Biochemist: The target is a syntaxin N-terminal domain-containing protein from the NPAAA clade.

Target sequence: MGALHAEEQFLHGRRKLRQAGKQIRNVIQSAYKIERRAGGLKDILGELPKREASIFRSQVSKLASEAKKEKRSLSKEISKISNYGISV

Starting minibinder: MDDDEHLDKMLRKLKKKDARLMLPEEFIDTLEEFFREYKKKTKDLKELEEDDEDDDDDDDEELEEELEKLSKEFLKKAKKIAKKIKKKLSEVD

Structure prediction before any mutation:
């Protein structure tokens, strides 16, 4: 009874770690997609007249920067999970 | 501290970050649609000018008015959307 409970806690923790890793990777892919699409929007802005383009240029750049920042933050989190799963 | 509590907190933080990223994606979707529509309508108006056998000044003025009206509509909607997204992003931090 005690041994089975301890094993259940261990397996539950491993499952949660794997779930967290999957979620982090999914969010990183979402952020990468946003960064890439914001880059494509910058290209489209170059094809528009300056007046229309100027309204959006800073917002598109901010979206790309925020997505890149989120990728960096999430990469640090996945590194922590890897170390956590390697603990003694 | 309980390792399970740390993982639960991390998962909640990740869900919040994921929700934050959906707002920029929706904004990008809207901008792409606006830009594509504006570019297509402008191109269609230019093609009508090129295909027009008569260089009539009245027709040119009507096309310029339609382009200006279209530009004003896009600018107005674009400013509203940009303001809404900026506000939402600052709230989520």
């Amino acid at each position: 009874m005690g041994a089975l409970h301890a094993e259940e806690q261990f397996l539950h923790g491993r499952r949660k770690l794997r779930q967290a890793g999957k979620q982090i990777r999914n969010v990183i892919q979402s952020a990468y997609k946003i960064e890439r699409r914001a880059g494509g929007l910058k290209d489209i802005l170059g094809e528009l007249p300056k007046r229309e383009a100027s309204i959006f240029r800073s917002q598109v750049s901010k979206l790309a920067s925020e997505a890149k920042k989120e990728k960096r933050s999430l990469s640090k989190e996945i590194s922590k999970i890897s170390n956590y799963g390697i603990s003694v | 501290m309980d390792d399970d509590e740390h993982l639960d907190k991390m998962l909640r933080k990740l869900k919040k970050k994921d929700a934050r990223l959906m707002l920029p994606e929706e904004f990008i979707d809207t901008l792409e649609e606006f830009f594509r529509e504006y570019k297509k309508k402008t191109k269609d108006l230019k093609e009508l000018e090129e295909d027009d056998e008569d260089d009539d000044d009245d027709d040119d003025e009507e096309l310029e008015e339609e382009l200006e009206k279209l530009s004003k509509e896009f600018l107005k909607k674009a400013k509203k959307i940009a303001k809404k997204i900026k506000k939402k992003l600052s709230e989520v931090d």

Structural biologist: All structures and outcomes here come from computing and comparing predicted complexes, not from measurement.

Biochemist: The first trial puts glutamine in place of the binder's Asp18. What happens?

Structural biologist: Predicted binding is stronger, so this becomes the parent, the design that further substitutions build on. Either side chain, on binder helix 1, rests against target Val27, and a neutral amide may suit that nonpolar neighbour better than a charge does. Binder Leu14 is left as it is, while binder Ile28 gains contact with target Ala38.

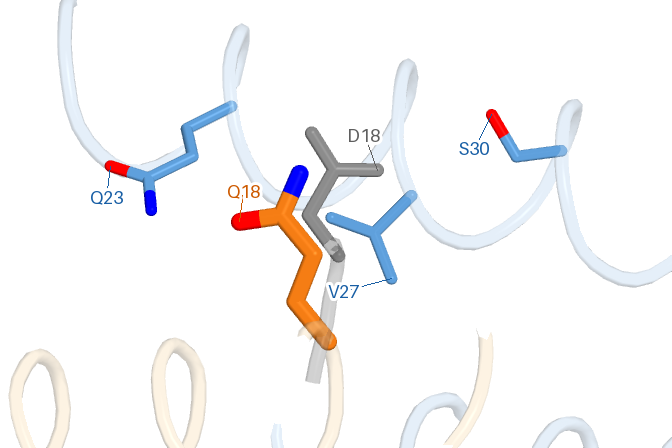
Glutamine (orange) in place of Asp18 (gray), with target Gln23, Val27 and Ser30 (blue). In every panel, a dashed line is a polar contact in that particular model; a bond that most other predictions lack is treated as absent in the text.

Biochemist: What about alanine in place of Leu14, arginine in place of Glu68 and aspartate in place of Leu75?

Structural biologist: That ranks far lower, with no reliable pose. In the parent, Leu14 touches target Ile24, Leu74 and Glu77. On helix 2, Glu68 pairs with target Arg51, and Leu75 lies against target Arg51, Glu52 and Ile55. Lost packing and charge repulsion could both contribute.

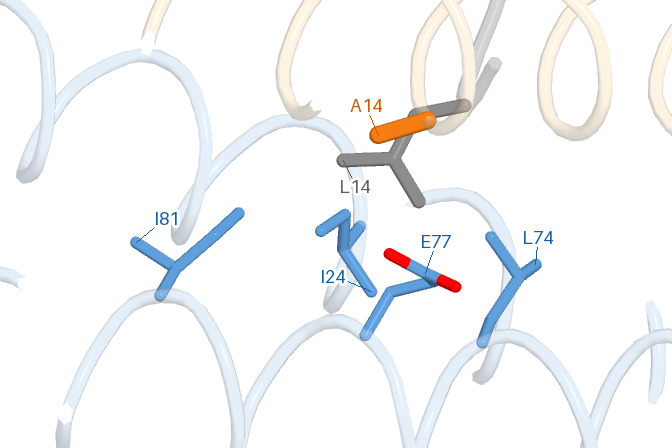
Alanine in place of Leu14, with target Ile24, Leu74, Glu77 and Ile81.

Biochemist: And lysine in place of the binder's Phe74?

Structural biologist: It is predicted to bind worse. The ring, on helix 2, sits against target Glu52 and Phe56, whereas the variant cannot be placed with confidence. Lysine could in principle pair with the glutamate, but that seems a poor exchange for aromatic packing.

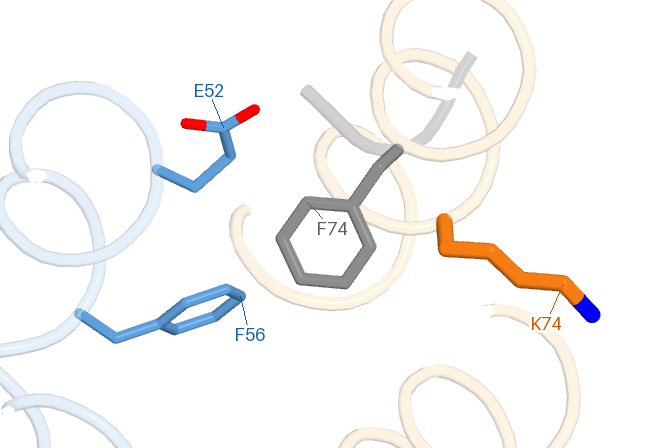
Lysine in place of Phe74, overlaid on the parent's pose, with target Glu52 and Phe56.

Biochemist: Next come glutamate in place of Met10, glutamine in place of Lys17, valine in place of Ala78 and asparagine in place of Asp93.

Structural biologist: Predicted binding is much weaker, and the pose is uncertain. The parent's Met10 touches target Ile81 and Tyr84, its Lys17 hydrogen-bonds to target Ser73, and its Ala78 fits against target Ile55 and Phe56. The terminal Asp93 has no steady partner, so the other three substitutions are likelier causes.

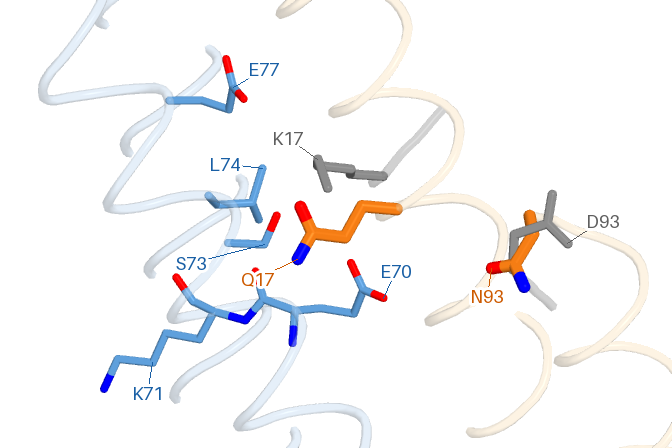
Glutamine in place of Lys17 and asparagine in place of Asp93, overlaid on the parent's pose, with target Glu70, Lys71, Ser73, Leu74 and Glu77.

Biochemist: How about arginine in place of Lys15, aspartate in place of Glu32 and leucine in place of Ser71?

Structural biologist: The variant ranks far lower and has no dependable pose. The parent's Lys15 only grazes target Gln23, but its Glu32 forms a salt bridge with target Arg37 and its Ser71 hydrogen-bonds to target Glu52. Aspartate has less reach and leucine lacks a hydroxyl; either might matter.

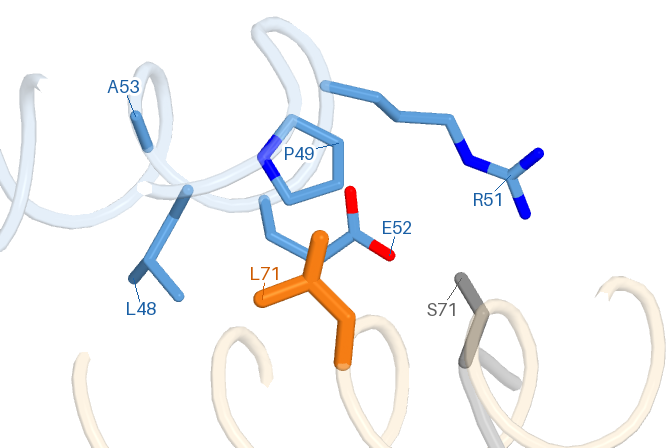
Leucine in place of Ser71, overlaid on the parent's pose, with target Leu48, Pro49, Arg51, Glu52 and Ala53.

Biochemist: What does valine in place of Phe74 do?

Structural biologist: It is predicted to bind much worse, with no trustworthy placement. Valine is hydrophobic, but probably too short to cover target Glu52 and Phe56 as the ring does. Together with the lysine result, this suggests the position needs a broad nonpolar face.

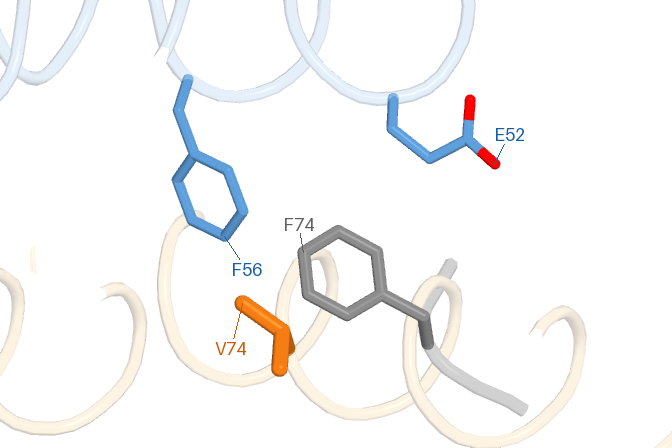
Valine in place of Phe74, overlaid on the parent's pose, with target Glu52 and Phe56.

Biochemist: And tryptophan in place of Asp2, valine in place of Lys17, isoleucine in place of Glu68 and lysine in place of Ser71?

Structural biologist: Much weaker predicted binding, and the new contacts are unclear. The parent's Asp2 merely brushes target Tyr84, while the other three make polar links to target Ser73, Arg51 and Glu52, respectively. Valine and isoleucine side chains cannot make such links, though no single cause is isolated.

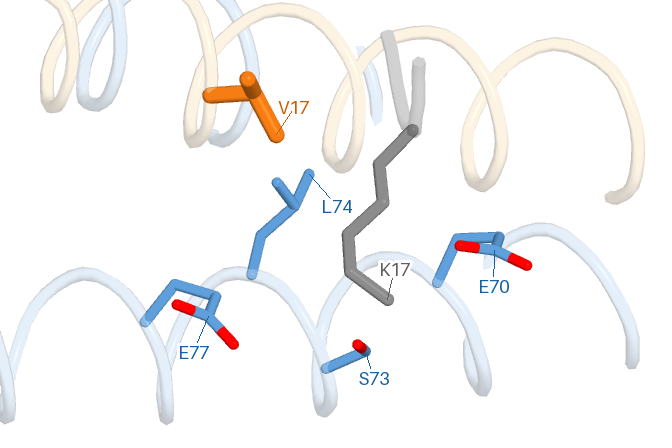
Valine in place of Lys17, overlaid on the parent's pose, with target Glu70, Ser73, Leu74 and Glu77.

Biochemist: Now take isoleucine in place of Leu7, alanine in place of Leu21, isoleucine in place of Phe35 and tyrosine in place of Thr42.

Structural biologist: This ranks higher and becomes the parent. All four lie on helix 1. Ile7 meets target Gly13, where leucine only skimmed target Lys16 and Leu17. Ala21 keeps target Glu70 and trades target Ala31 and Ile34 for Leu74. Ile35 retains target Leu45 and Phe56 from the ring's wider patch, and Tyr42 reaches target Pro49, where threonine had no steady contact. The new packing may outweigh the losses, which include binder Asp8's salt bridge to target Lys16, but the credit belongs to the set.

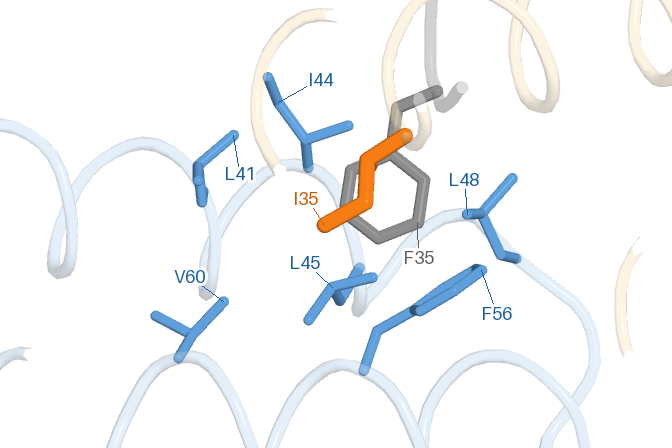
Isoleucine in place of Phe35, with target Leu41, Ile44, Leu45, Leu48, Phe56 and Val60.

Biochemist: What about arginine in place of Lys17 with glutamine in place of Glu32?

Structural biologist: That design is predicted to bind far worse, and no clear pose emerges. The parent's Lys17 hydrogen-bonds to target Ser73 and touches target Glu77, while its Glu32 pairs with target Arg37. Arginine's bulkier tip or glutamine's missing charge could be responsible.

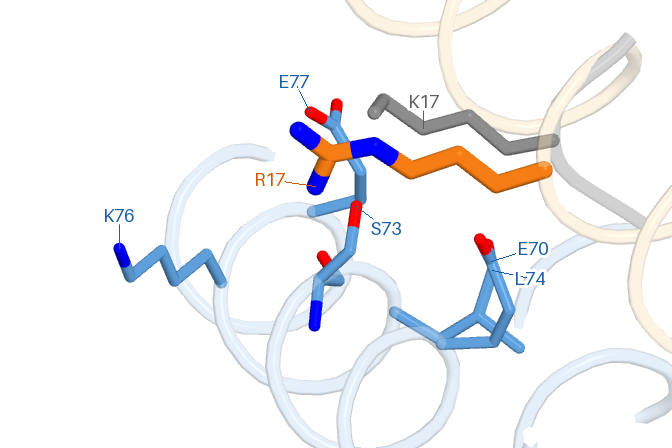
Arginine in place of Lys17, overlaid on the parent's pose, with target Glu70, Ser73, Leu74, Lys76 and Glu77.

Biochemist: And arginine in place of Glu32, alone?

Structural biologist: It ranks far lower, without a reliable pose. Glutamate lies against target Leu41 and bridges to target Arg37, so reversing its charge probably turns attraction into repulsion.

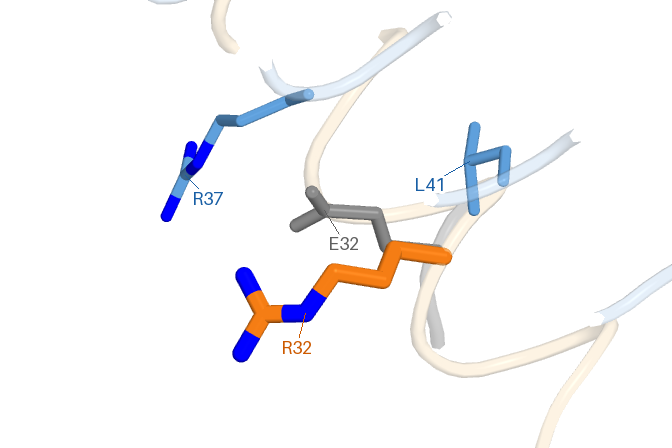
Arginine in place of Glu32, with target Arg37 and Leu41.

Biochemist: How does glutamine in place of Lys17 fare by itself?

Structural biologist: Predicted binding is far weaker, and the binder's position becomes uncertain. Glutamine could still hydrogen-bond to target Ser73, so lysine's reach and charge near target Glu77 may be what count. Shape may matter too, since arginine kept the charge in a pair that also ranked far lower.

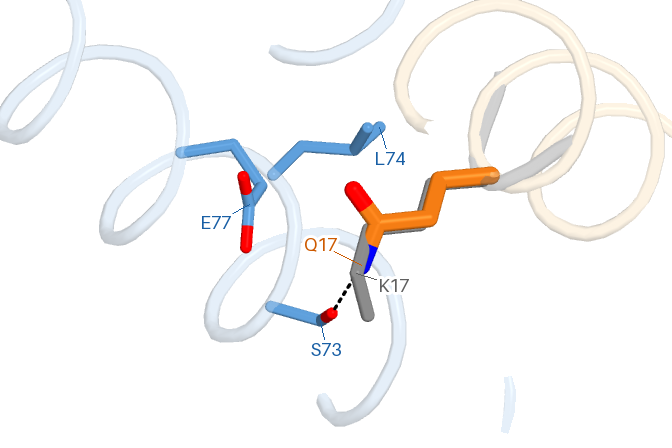
Glutamine in place of Lys17, with target Ser73, Leu74 and Glu77.

Biochemist: And valine in place of Lys39?

Structural biologist: The ranking is about the same, so the parent stays. Valine keeps the packing against target Ile44 and Leu48 but loses the salt bridge to target Glu47. Binder Lys43 takes up that bridge, which may compensate, although helix 2 gives up contacts with target Arg51 and Phe56.

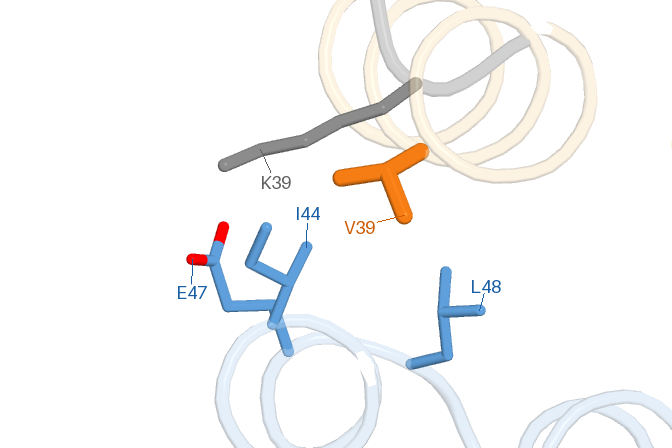
Valine in place of Lys39, with target Ile44, Glu47 and Leu48.

Biochemist: Next are histidine in place of Met1, isoleucine in place of Asp2 and leucine in place of Ile28.

Structural biologist: This is predicted to bind better, and all three carry forward. Position 1 has no steady contact either way, but Ile2 now rests on target Tyr84. On helix 1, Leu28 keeps target Ile34, Leu41 and Leu63 and adds target Arg37. Either gain in packing could help; the trial does not separate them.

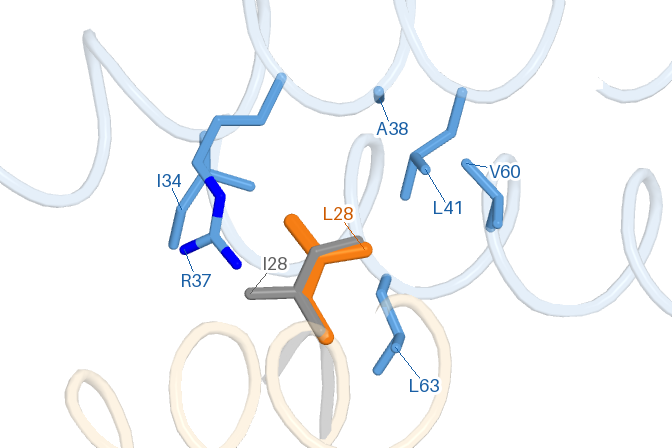
Leucine in place of Ile28, with target Ile34, Arg37, Ala38, Leu41, Val60 and Leu63.

Biochemist: What of tyrosine in place of Lys17, histidine in place of Leu31, tyrosine in place of Leu75 and serine in place of Ala82?

Structural biologist: The result ranks much lower and cannot be placed reliably. The parent's Leu31 and Ala82 touch target Gln59, and its Leu75 touches target Glu52. Losing Lys17 beside target Ser73 and Glu77 is a plausible cause, though the other, larger side chains may also fit poorly.

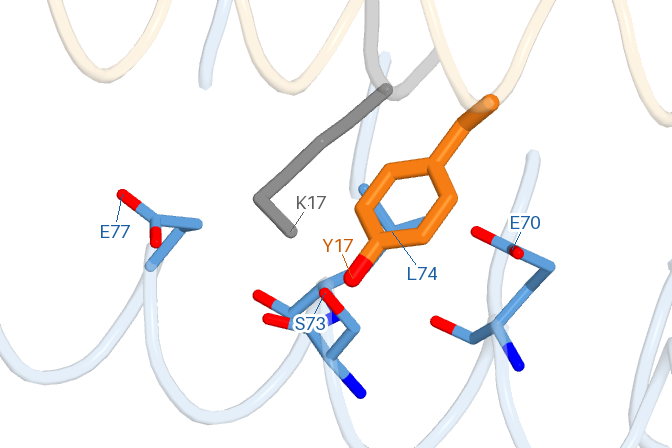
Tyrosine in place of Lys17, overlaid on the parent's pose, with target Glu70, Ser73, Leu74 and Glu77.

Biochemist: And alanine in place of Lys79?

Structural biologist: Predicted binding is weaker. This helix 2 lysine leans on target Ile55, presumably through its hydrocarbon stem, and alanine makes no steady contact. Binder Leu28 also loses target Leu41, and binder Ala82 loses target Gln59.

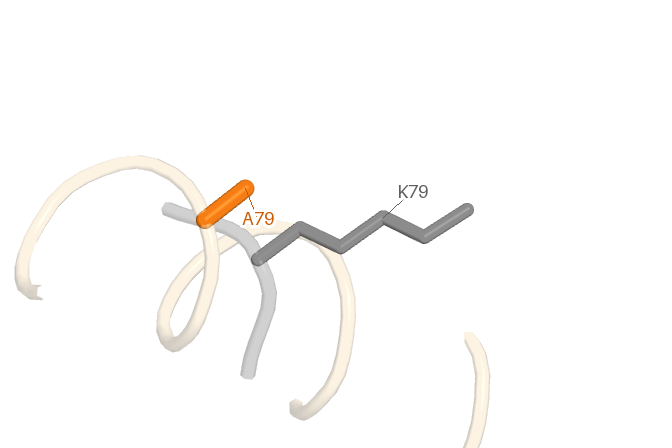
Alanine in place of Lys79, with the parent overlaid on the new pose and no target residue close enough to draw.

Biochemist: What happens with glutamate in place of Pro24 and leucine in place of Glu25?

Structural biologist: The design is predicted to bind far better and becomes the parent. The pose shifts: proline touched target Glu66 and Ala67, whereas Glu24 lies against target Ile34 and Leu63. Leu25 gives up a hydrogen bond to target Ser30, keeps target Ile34 and adds target Lys33. Binder Leu11 gains target Gln19 and Ala20, while binder His6 and Met10 leave target Tyr84. Removing proline may regularize helix 1, and leucine may suit the nonpolar patch, but neither is isolated. The gain comes despite Glu24 sitting near the like-charged target Glu66.

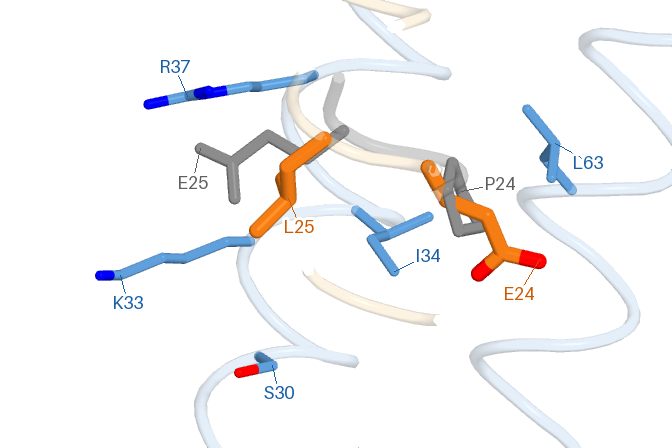
Glutamate in place of Pro24 and leucine in place of Glu25, with the parent overlaid on the new pose and target Ser30, Lys33, Ile34, Arg37 and Leu63.

Biochemist: Then phenylalanine in place of Lys17, asparagine in place of Phe27, methionine in place of Leu31 and valine in place of Glu32?

Structural biologist: That ranks lower. Lys17 now forms a salt bridge with target Glu70, which phenylalanine forfeits while touching target Val27 and Leu74. Asn27 loses the ring's contacts with target Gln59 and Leu63. Met31 keeps target Leu41 and Phe56, and Val32 keeps target Leu41 and Ile44, so the first two substitutions look more costly.

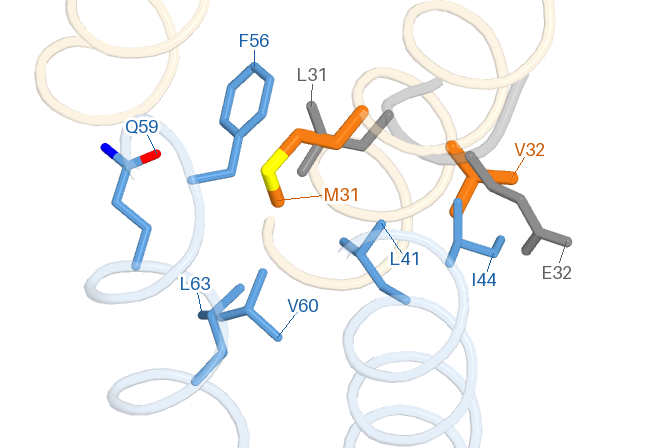
Methionine in place of Leu31 and valine in place of Glu32, with target Leu41, Ile44, Phe56, Gln59, Val60 and Leu63.

Biochemist: And alanine in place of Leu14 with glycine in place of Lys39?

Structural biologist: Predicted binding is essentially unchanged, and the parent stays. Ala14 keeps target Gln23 and Ile24 but loses target Ala20. Gly39 drops the bridge to target Glu47 and hardly reaches target Leu48. New contacts, including binder Met10 with target Leu17 and Ile81, may offset this.

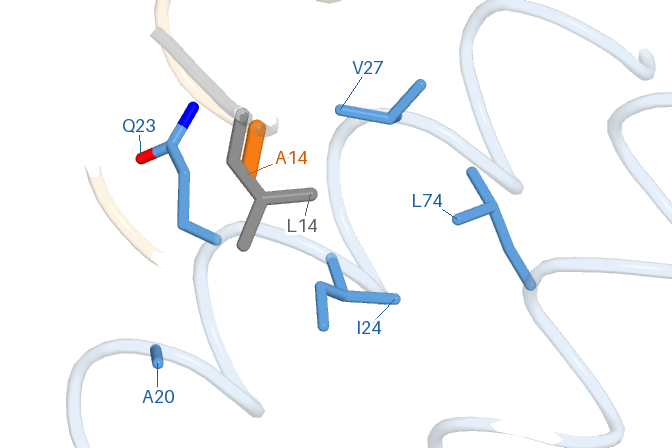
Alanine in place of Leu14, with target Ala20, Gln23, Ile24, Val27 and Leu74.

Biochemist: Which design ranks highest overall?

Structural biologist: The current parent, which is predicted to bind far better than the start. It carries His1, Ile2, Ile7, Gln18, Ala21, Glu24, Leu25, Leu28, Ile35 and Tyr42.

Final sequence: HIDDEHIDKMLRKLKKKQARAMLELEFLDTLEEFIREYKKKYKDLKELEEDDEDDDDDDDEELEEELEKLSKEFLKKAKKIAKKIKKKLSEVD

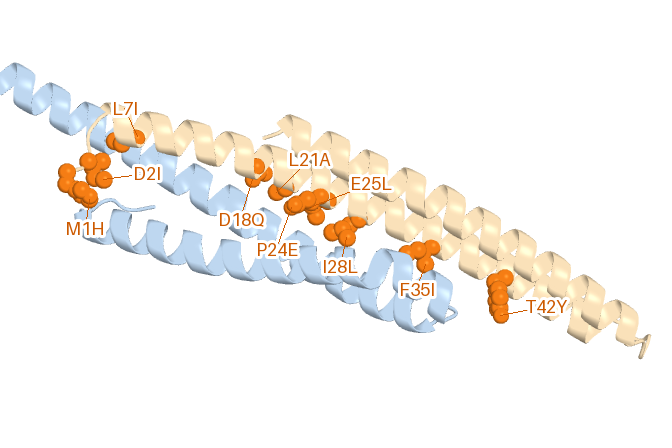
The final complex, with the target pale blue, the binder pale orange and side chains that differ from the start as orange spheres.

Biochemist: So what does this target want from a binder?

Structural biologist: The predictions favor a hydrophobic stripe on helix 1, where Leu25, Phe27, Leu28, Leu31 and Ile35 cover target Ile34, Leu41, Leu45, Phe56 and Leu63. They also favor neutral Gln18, and Glu24 with Leu25 over the original proline and glutamate. On helix 2, they prefer aromatic Phe74 against target Phe56 and the long Lys79 against target Ile55.

Among polar positions, they favor lysine at binder position 17, near the target's glutamates, and an acid facing target Arg37, supplied first by Glu32 and finally by Asp29. Binder Glu68 and Ser71 engage target Arg51 and Glu52, though their value is never isolated. Binder positions 14 and 39 appear more tolerant, at least in later parents.

The predictions argue against lysine or valine at binder position 74, glutamine at 17, arginine at 32 and alanine at 79.